Study questions: how edits to a small helical binder change its modelled fit to an isochorismatase family protein

The target is an isochorismatase family protein from an unclassified Arthrobacter, possibly one domain of it.

Target sequence: MRGEHRGPADALAGHRPSHRFRPPRFDHAFFPLHPNNPGSAFKDIITGTPDLLVRKNVNSSFHGTPDLHAWLQENDIRELVVCGITTNHCCETTARVGGNLGYRVYFPLDATHTFDRTDPDGQNIPAAVLSRISGVNLHEEFATVVTTSDLLERSTQIPAR

Starting binder sequence: MSLEERTEKKIEEVIEKYGPYLEMVLKQMEKSSPEELKDRIWLIRFVLYVMRLLIAVVLYEARQEAQ

Predicted starting complex, target first:
Amino acid sequence: MRGEHRGPADALAGHRPSHRFRPPRFDHAFFPLHPNNPGSAFKDIITGTPDLLVRKNVNSSFHGTPDLHAWLQENDIRELVVCGITTNHCCETTARVGGNLGYRVYFPLDATHTFDRTDPDGQNIPAAVLSRISGVNLHEEFATVVTTSDLLERSTQIPAR
Amino acid sequence: MSLEERTEKKIEEVIEKYGPYLEMVLKQMEKSSPEELKDRIWLIRFVLYVMRLLIAVVLYEARQEAQ
């Protein structure tokens, strides 16, 4: 039960073994492996050894392979912690789907990261604003937005509350 | 401040922010029952993952700035 929750966090970090050089999108493309030596050291540092590795080409980890939902049910996992890159794409999308599927989703906002983006009118929108708005969109609708310290202070709460 | 110095400072900030949580969980493990140890191990892996993620971001951004 308790150890199983690591899988979603690791899987949601944008681990994608099957990839090629891509424009610099952090977690969705494993950040383009620099030419020569795709940074096996970076992969080892970032990913560790996950309980499950999900491959996806869309923002939702629930829409990847293998079937994350089936795996979570098989292992009797009902609570998820979502972290990774980016806050407002993969993380937010996966949290929304997880909430819709009935999981209790915790979203430690400080355990995610995003980048500045240009809106359709050409204005730069700071990463901090995008991050905050993702939290607003998710909280008490799809997930419980928290901090890493909140989770650690409630260390026995993820499985039993 | 040079790019290298700024990069090192950002990495230090991640370690300073999250490292104490590792110490806290490790201390709790000394008093944990076998049942509680699974939760403590999960928390260690979680904090290590967050630190690795954020440090990877710092390093990625430094490389972009250097080009």

Every structure and every verdict on binding below is computed by a model, not measured in a laboratory.

We would like to know, if possible, whether the design with E35N, K38Y and E61T should be considered a downgrade in predicted binding from the reference, which here is the starting binder.

Result: Yes, a large predicted downgrade, so the reference stays. All three positions lie on the binder's second helix. In the reference, Glu35 and Lys38 have no lasting contact with the target, and Glu61 only grazes the target's His113 and Phe115. With the edits, the model settles on no reliable docked arrangement, so new contacts cannot be read. The old contacts are too slight to explain so large a drop.

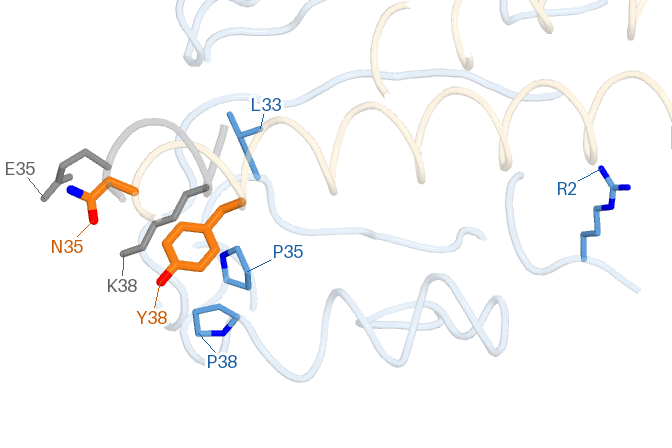
Close-up of K38Y and E35N, with the old side chains in gray, the new ones in orange and target residues Arg2, Leu33, Pro35 and Pro38 in blue. Throughout, dashed lines are the polar contacts of just the one model drawn; the discussion ignores those that don't recur across predictions.

Are R40E, L59F and E61I harmful or helpful to predicted binding?

Result: Harmful, apparently, and by a large predicted margin; the reference is unchanged. On helix 2 of the reference, Arg40 lightly meets the target's Ser155 and Thr156, Leu59 has no steady partner, and Glu61 skims His113 and Phe115. The edited binder again has no dependable placement. Little contact is there to lose, so the contacts leave this result unexplained.

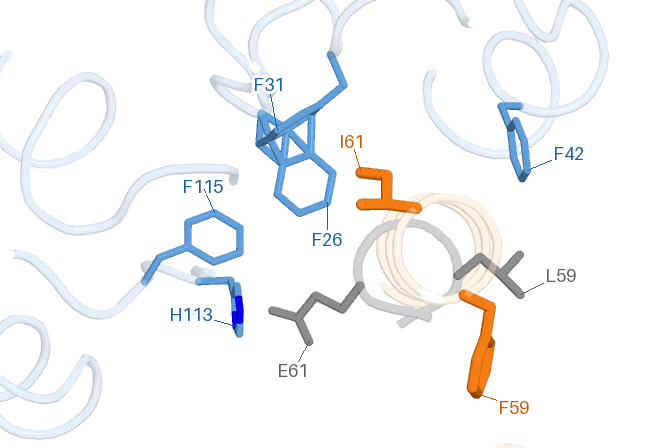
Close-up of E61I and L59F, with the variant laid onto the earlier design's pose, near target residues Phe26, Phe31, Phe42, His113 and Phe115.

Evaluate R40H, L53M and Y60V, all on helix 2: better, worse or equivalent in predicted binding?

Result: Much worse, by prediction, and the reference stays. Met53 keeps Leu53's contacts with the target's Gly84 and Ile85. His40 loses Arg40's light touch on Ser155 and Thr156, while Val60 meets Phe21 instead of Tyr60's partner, Phe26. The binder also shifts: Trp42 gains Leu33 and an H-bond to the backbone of Phe31, and Ile41 gains Ile45, but Tyr18 loses its H-bond to Asp110 and Val47 loses Leu152. Losing that polar link may contribute, though the edits cannot be separated.

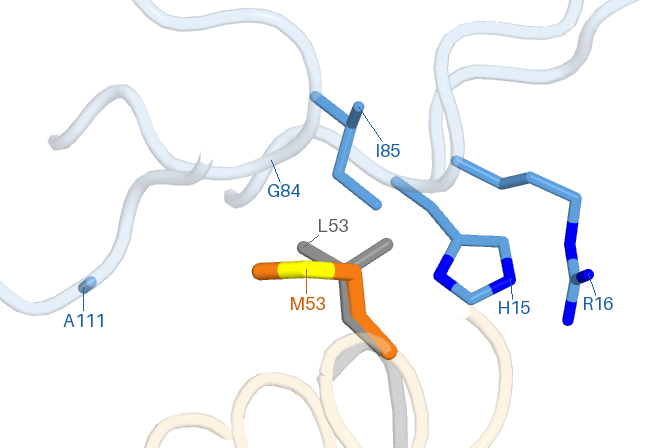
Close-up of L53M, with the old binder laid onto the new pose, near target residues His15, Arg16, Gly84, Ile85 and Ala111.

Do Y18R on helix 1, with D39F and L53M on helix 2, reduce predicted binding to the target?

Result: No, they increase it, by prediction, and all three edits carry forward into a new reference. Tyr18 H-bonds to the target's Asp110 and touches Thr148; Arg18 instead H-bonds to the backbone of Asp110. Asp39 has no steady partner, whereas Phe39 lies against Phe26 and Ser155. Met53 keeps Gly84 and Ile85 and adds Ile46 and Thr112. In the shifted pose Phe46 gains Cys83, while Val47 loses Leu152 and Arg52 loses its H-bond to the backbone of Ile45. A likely factor is the new aromatic ring beside Phe26, but no design isolates it.

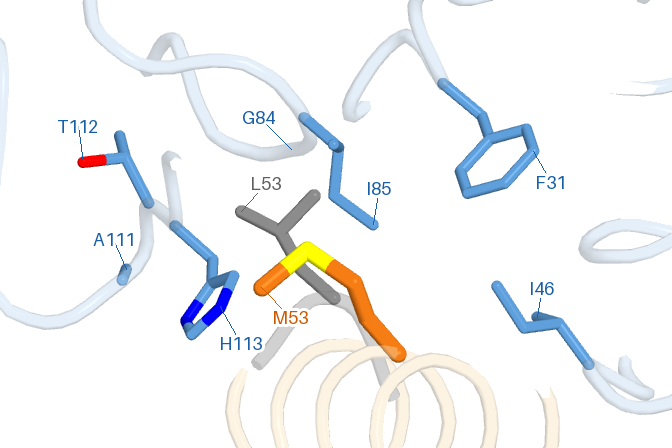
Close-up of L53M, near target residues Phe31, Ile46, Gly84, Ile85, Ala111, Thr112 and His113.

Would one anticipate the design with V25M, E35Q and R52Q to bind the target less well than the reference?

Result: Yes, much weaker binding is predicted, and the reference stays. On helix 2, Arg52 H-bonds to the backbone of the target's Thr47 and rests on that residue; Gln52 merely grazes Ile45 and Ile46. On helix 1, Met25 makes fuller contact with Leu152 than Val25 does, but neighbouring Met24 loses it. Gln35 swaps a slight touch on Phe21 for one on Pro23. Glu36 gains Ile158, and Glu61 gains an H-bond to His113. The shorter, uncharged Gln52 probably cannot replace arginine's reach.

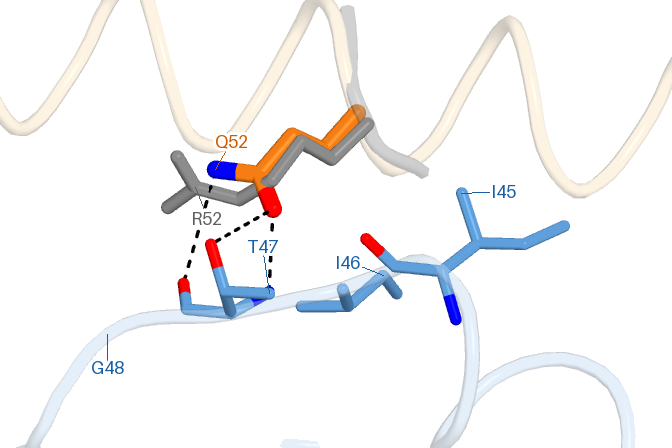
Close-up of R52Q, near target residues Ile45, Ile46, Thr47 and Gly48.

We would like to know, if possible, whether the design with V47R, R52D and A56V should be considered a downgrade in predicted binding.

Result: Yes, a large one, by prediction; the reference stays. These are helix 2 positions. In the reference Val47 has no steady partner, Arg52 holds the backbone of the target's Thr47 by an H-bond, and Ala56 sits against Phe42 and Ile45. The edited binder has no trustworthy pose. One plausible cost is at position 52, where aspartate is shorter than arginine and carries the opposite charge.

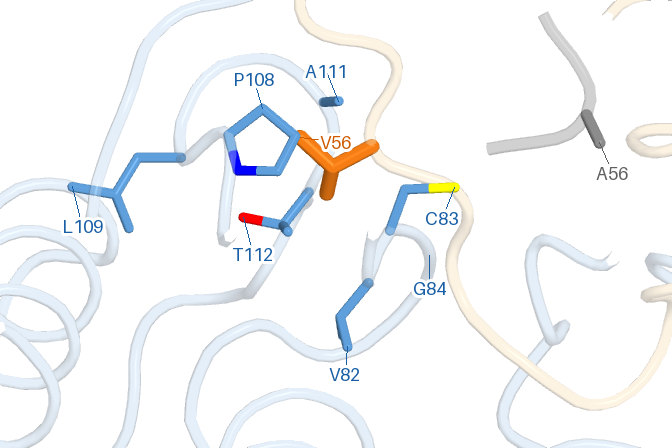
Close-up of A56V, with the variant laid onto the earlier design's pose, near target residues Val82, Cys83, Gly84, Pro108, Leu109, Ala111 and Thr112.

Are E36D, W42L and V57A, all on helix 2, harmful or helpful to predicted binding?

Result: Harmful, apparently, with a large predicted loss, and the reference stays. Trp42 covers the target's Phe26, Asp27 and Val81, but Leu42 has no steady partner. Val57 meets Ile85, His113 and Phe115, and Ala57 keeps only His113. Asp36 loses Glu36's faint touch on Thr156. The pose shifts, bringing Val47 onto Leu152 and giving Glu61 an H-bond to His113. The smaller side chains at 42 and 57 probably give up too much apolar contact.

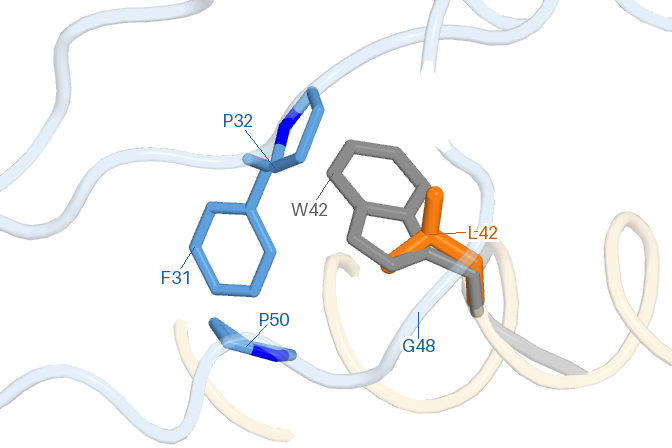
Close-up of W42L, with the old binder laid onto the new pose, near target residues Phe31, Pro32, Gly48 and Pro50.

Evaluate M24E on helix 1 with E36S and V57F on helix 2: better, worse or equivalent in predicted binding?

Result: Much worse, by prediction, so the reference stays. Met24 rests on the target's Leu152, Glu36 skims Thr156, and Val57 touches Ile85, His113 and Phe115. No reliable pose emerges after the edits. A charged glutamate is likely a poor partner for greasy Leu152, although the other edits may matter as much.

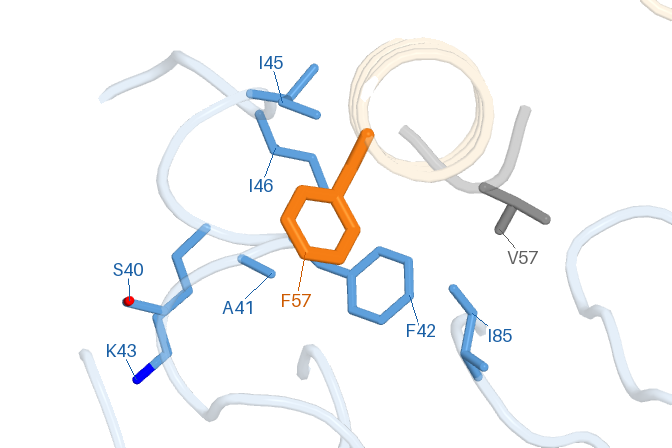
Close-up of V57F, with the variant laid onto the earlier design's pose, near target residues Ser40, Ala41, Phe42, Lys43, Ile45, Ile46 and Ile85.

Do E36Y, F39I and A56L, all on helix 2, reduce predicted binding to the target?

Result: Yes, they reduce it greatly, by prediction, and the reference stays. Phe39 lies against the target's Phe26 and Ser155, Ala56 against Phe42 and Ile45, and Glu36 makes only a slight contact with Thr156. The edited binder cannot be placed with confidence. Isoleucine lacks the aromatic ring that phenylalanine offers Phe26, which may be part of the cost.

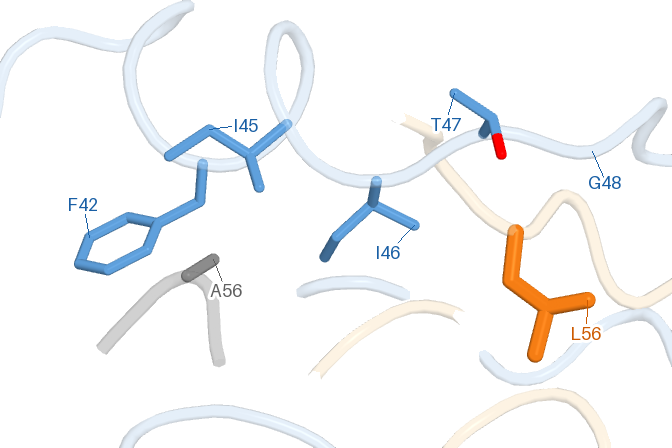
Close-up of A56L, with the variant laid onto the earlier design's pose, near target residues Phe42, Ile45, Ile46, Thr47 and Gly48.

Would one anticipate the design with E36H, R45Q and Y60R, all on helix 2, to bind the target less well than the reference?

Result: Yes, far weaker binding is predicted, and the reference stays. Arg45 H-bonds to the backbone of the target's Thr49, Tyr60 rests on Phe42, and Glu36 only brushes Thr156. The model gives no firm pose for the edited binder. Replacing Tyr60's ring with a charged chain probably suits aromatic Phe42 less well.

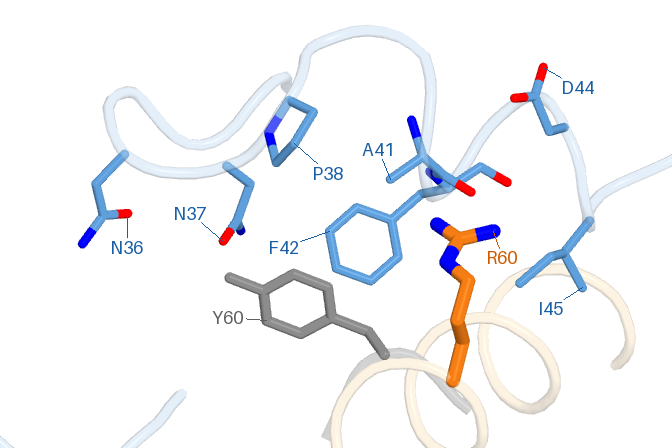
Close-up of Y60R, with the variant laid onto the earlier design's pose, near target residues Asn36, Asn37, Pro38, Ala41, Phe42, Asp44 and Ile45.

We would like to know, if possible, whether the design with Y21D on helix 1, and W42H and L54Q on helix 2, should be considered a downgrade in predicted binding.

Result: No, an upgrade, by prediction, and these edits join the earlier three in a new reference. Tyr21 touches the target's Thr148 and Leu152; Asp21 keeps Leu152, meets Ser149 and H-bonds to it. His42 trades Trp42's contacts with Phe26, Asp27 and Val81 for Phe30. Leu54 only grazes His113, whereas Gln54 H-bonds to the backbone of Asp110. The pose shifts: Met24 gains Glu153, Val25 gains Leu152 and Phe39 gains His28, while Arg18 loses its H-bond to the backbone of Asp110. The new polar links at 21 and 54 may help, but the edits are not tested apart.

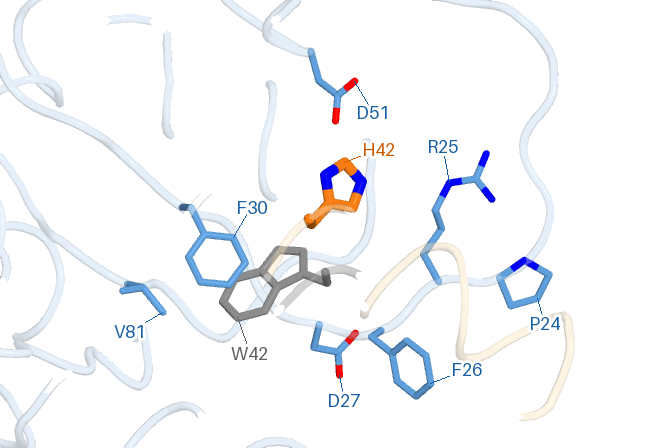
Close-up of W42H, near target residues Pro24, Arg25, Phe26, Asp27, Phe30, Asp51 and Val81.

Are R18P on helix 1, and L43M and V47L on helix 2, harmful or helpful to predicted binding?

Result: Harmful, apparently; predicted binding is plainly worse, and the reference stays. In the reference Arg18 forms a salt bridge with the target's Asp110, and Pro18 has no steady partner. Met43 keeps Leu152 and gains Ser155 but loses Phe30. Leu47 stays on Leu152, as Val47 does, while Val57 loses Phe42. The lost charge pairing at 18 is a likely contributor.

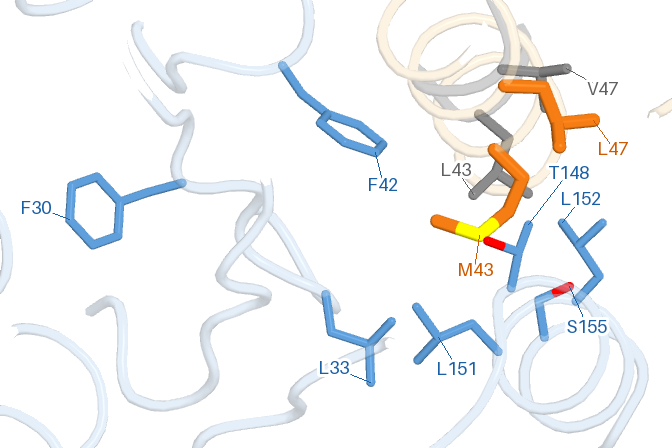
Close-up of L43M and V47L, near target residues Phe30, Leu33, Phe42, Thr148, Leu151, Leu152 and Ser155.

Evaluate R18N on helix 1 with E35N and Y60R on helix 2: better, worse or equivalent in predicted binding?

Result: Much worse, by prediction; the reference stays. Arg18's salt bridge with the target's Asp110 disappears, as do Tyr60's contacts with Phe42 and Phe115 and Glu35's slight touch on Phe26. None of the three new residues finds a steady partner. As the binder shifts, Phe39 loses His28, Leu43 loses Phe30 and Tyr49 loses Ile45. Neutral Asn18 cannot supply arginine's charge opposite Asp110, which probably accounts for some of the loss.

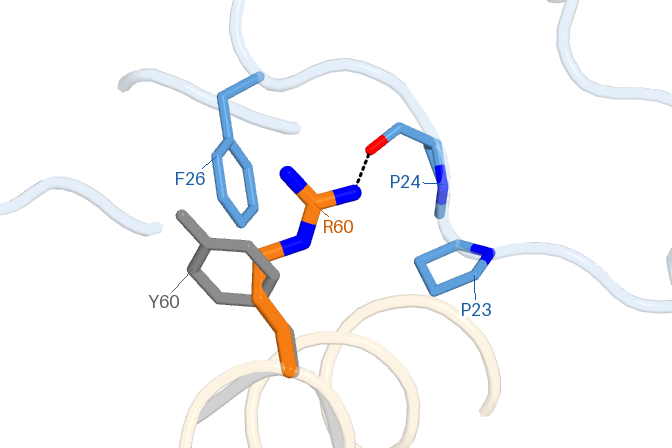
Close-up of Y60R, with the old binder laid onto the new pose, near target residues Pro23, Pro24 and Phe26.

Do V25T on helix 1, and K38Q and M53A on helix 2, reduce predicted binding to the target?

Result: Yes, predicted binding is plainly worse, and the reference stays. Met53 reaches the target's Ile45, Gly84, Ile85, Ala111 and Thr112; Ala53 only skims Ile85. Thr25 has a lighter hold on Leu152 than Val25. Gln38 removes a positive charge that sits near the target's Arg25, yet finds no partner. Val57 gains Ile85, but Asp21 loses its H-bond to Ser149 and Tyr49 loses Ile45 and Gly84. Alanine is probably too small to fill methionine's place.

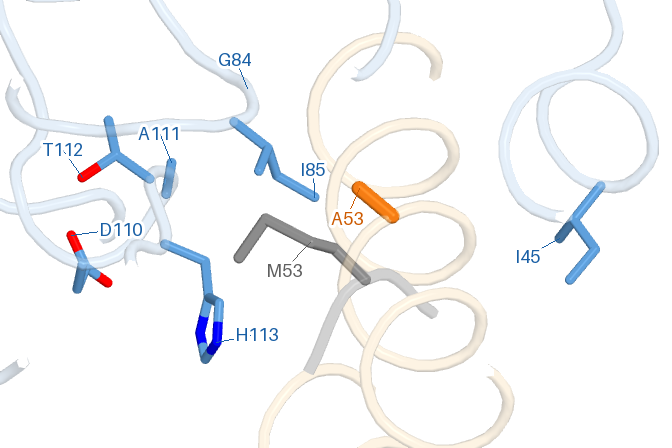
Close-up of M53A, near target residues Ile45, Gly84, Ile85, Asp110, Ala111, Thr112 and His113.

Would one anticipate the design with V25F on helix 1, and E36Q and M53D on helix 2, to bind the target less well than the reference?

Result: Yes, much weaker binding is predicted, and the reference stays. Phe25 keeps Val25's contact with the target's Leu152, and Gln36 gains an H-bond to the backbone of Ile158. Asp53, however, retains only Ile85 of Met53's five partners. The shift also gives Arg45 a salt bridge with Asp51 and moves Phe39 from His28 to Ile158, while Tyr49 loses Pro32 and Ile45. A charged side chain probably suits the largely apolar surroundings of position 53 poorly.

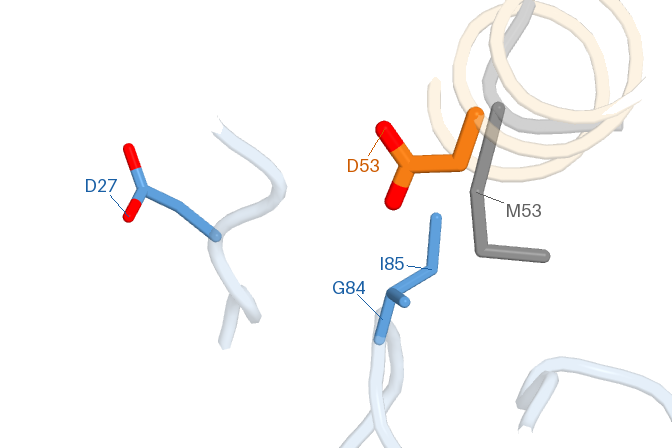
Close-up of M53D, with the old binder laid onto the new pose, near target residues Asp27, Gly84 and Ile85.

We would like to know, if possible, whether the design with F39Y, R40H and V57E, all on helix 2, should be considered a downgrade in predicted binding.

Result: Yes, a plain downgrade, by prediction; the reference stays. Tyr39 keeps the target's Phe26 but loses His28 and Ser155. His40 gives up Arg40's H-bond to Ser155 and just brushes Thr156. Glu57 gains an H-bond to His113 and still touches it, but loses Phe42. Elsewhere Val25 leaves Leu152, Met53 leaves Ile85, and Glu61 loses its H-bond to His113. The one new H-bond probably does not repay these losses.

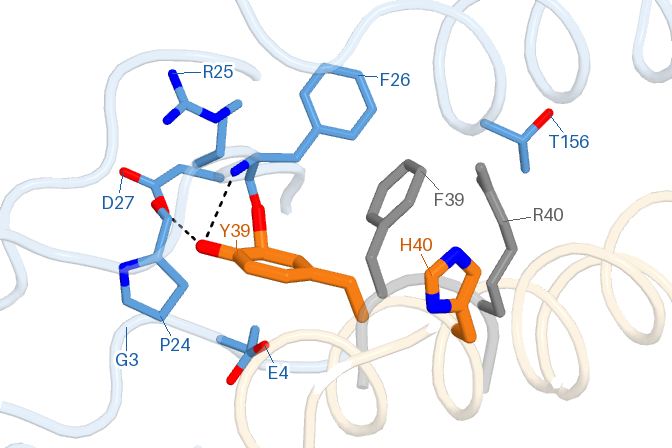
Close-up of F39Y and R40H, near target residues Gly3, Glu4, Pro24, Arg25, Phe26, Asp27 and Thr156.

Are E35L, V47E and A56F, all on helix 2, harmful or helpful to predicted binding?

Result: Harmful, apparently, with a large predicted loss, and the reference stays. Val47 rests on the target's Leu152, Ala56 on Phe42 and Ile45, and Glu35 only grazes Phe26. The edited binder has no reliable pose. Phenylalanine may be too bulky where small Ala56 sits close to the target, though V47E could also be costly.

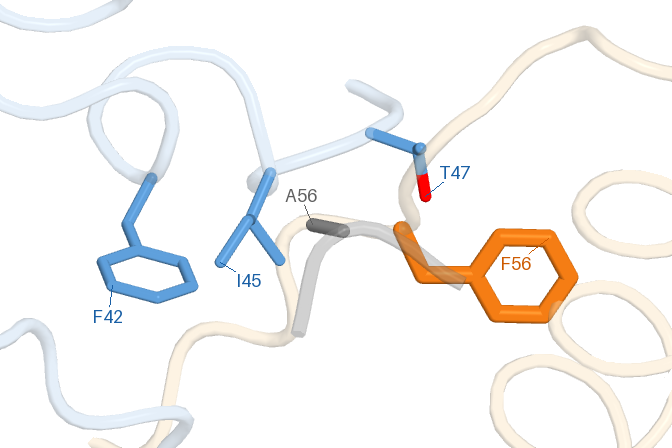
Close-up of A56F, with the variant laid onto the earlier design's pose, near target residues Phe42, Ile45 and Thr47.

Evaluate E36R, Y49K and Y60L, all on helix 2: better, worse or equivalent in predicted binding?

Result: Much worse, by prediction, so the reference stays. The binder takes up a different pose. Tyr49 leaves the target's Pro32, Ile45, Cys83 and Gly84, and Lys49 lies on Leu152 instead. Leu60 swaps Phe42 and Phe115 for Asp27, Cys90 and Cys91, and its backbone H-bonds with the backbone of Cys83 and Ile85. Position 36 has no steady contact before or after. Charged Lys49 is probably a poor stand-in for tyrosine's ring in its mostly apolar setting.

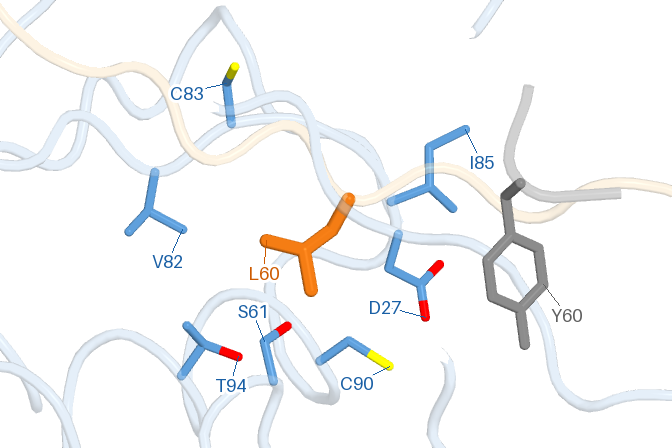
Close-up of Y60L, with the old binder laid onto the new pose, near target residues Asp27, Ser61, Val82, Cys83, Ile85, Cys90 and Thr94.

The best design overall is therefore the last reference, carrying Y18R, Y21D, D39F, W42H, L53M and L54Q. Its predicted binding is far better than that of the starting binder.

Final binder sequence: MSLEERTEKKIEEVIEKRGPDLEMVLKQMEKSSPEELKFRIHLIRFVLYVMRMQIAVVLYEARQEAQ

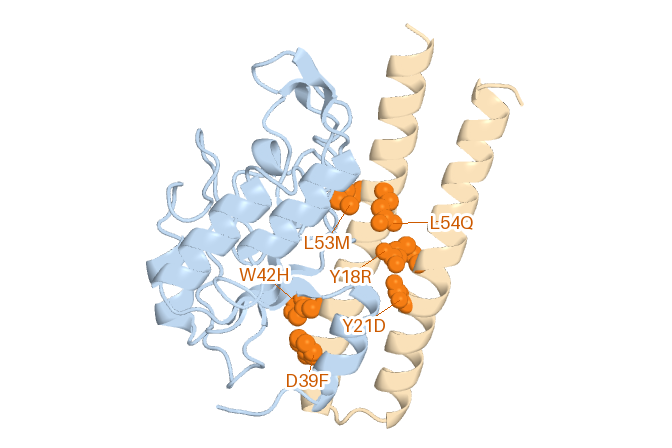
The whole final complex, with the target in pale blue, the binder in pale orange and the side chains that differ from the start shown as orange spheres.

What does this target want from a binder? The predictions favor a mostly apolar and aromatic face on helix 2, bordered by a few well-placed polar groups. Phe46 sits at its centre, touching the target's Phe30, Val81, Cys83, Pro108, Ala111, Thr148 and Leu151, though it is never edited. Around it, the predictions favor an aromatic ring at 39, 49 and 60, and a long, flexible, uncharged chain such as methionine at 53. Small Ala56 looks best left alone, since valine, leucine and phenylalanine all appear in much weaker designs. At the edges, Arg18 suits Asp110, Asp21 suits Ser149, Gln54 suits the backbone of Asp110, and Arg52 is better kept than shortened. Position 42 is less clear: histidine appears in a better design and leucine in a worse one. It seems wise to avoid charge at 53 and shrinkage at 57. Changes at 36 always accompany much weaker predictions, but its contacts are too slight to say why. Because edits come in threes, each of these lessons is a lead and not a proof.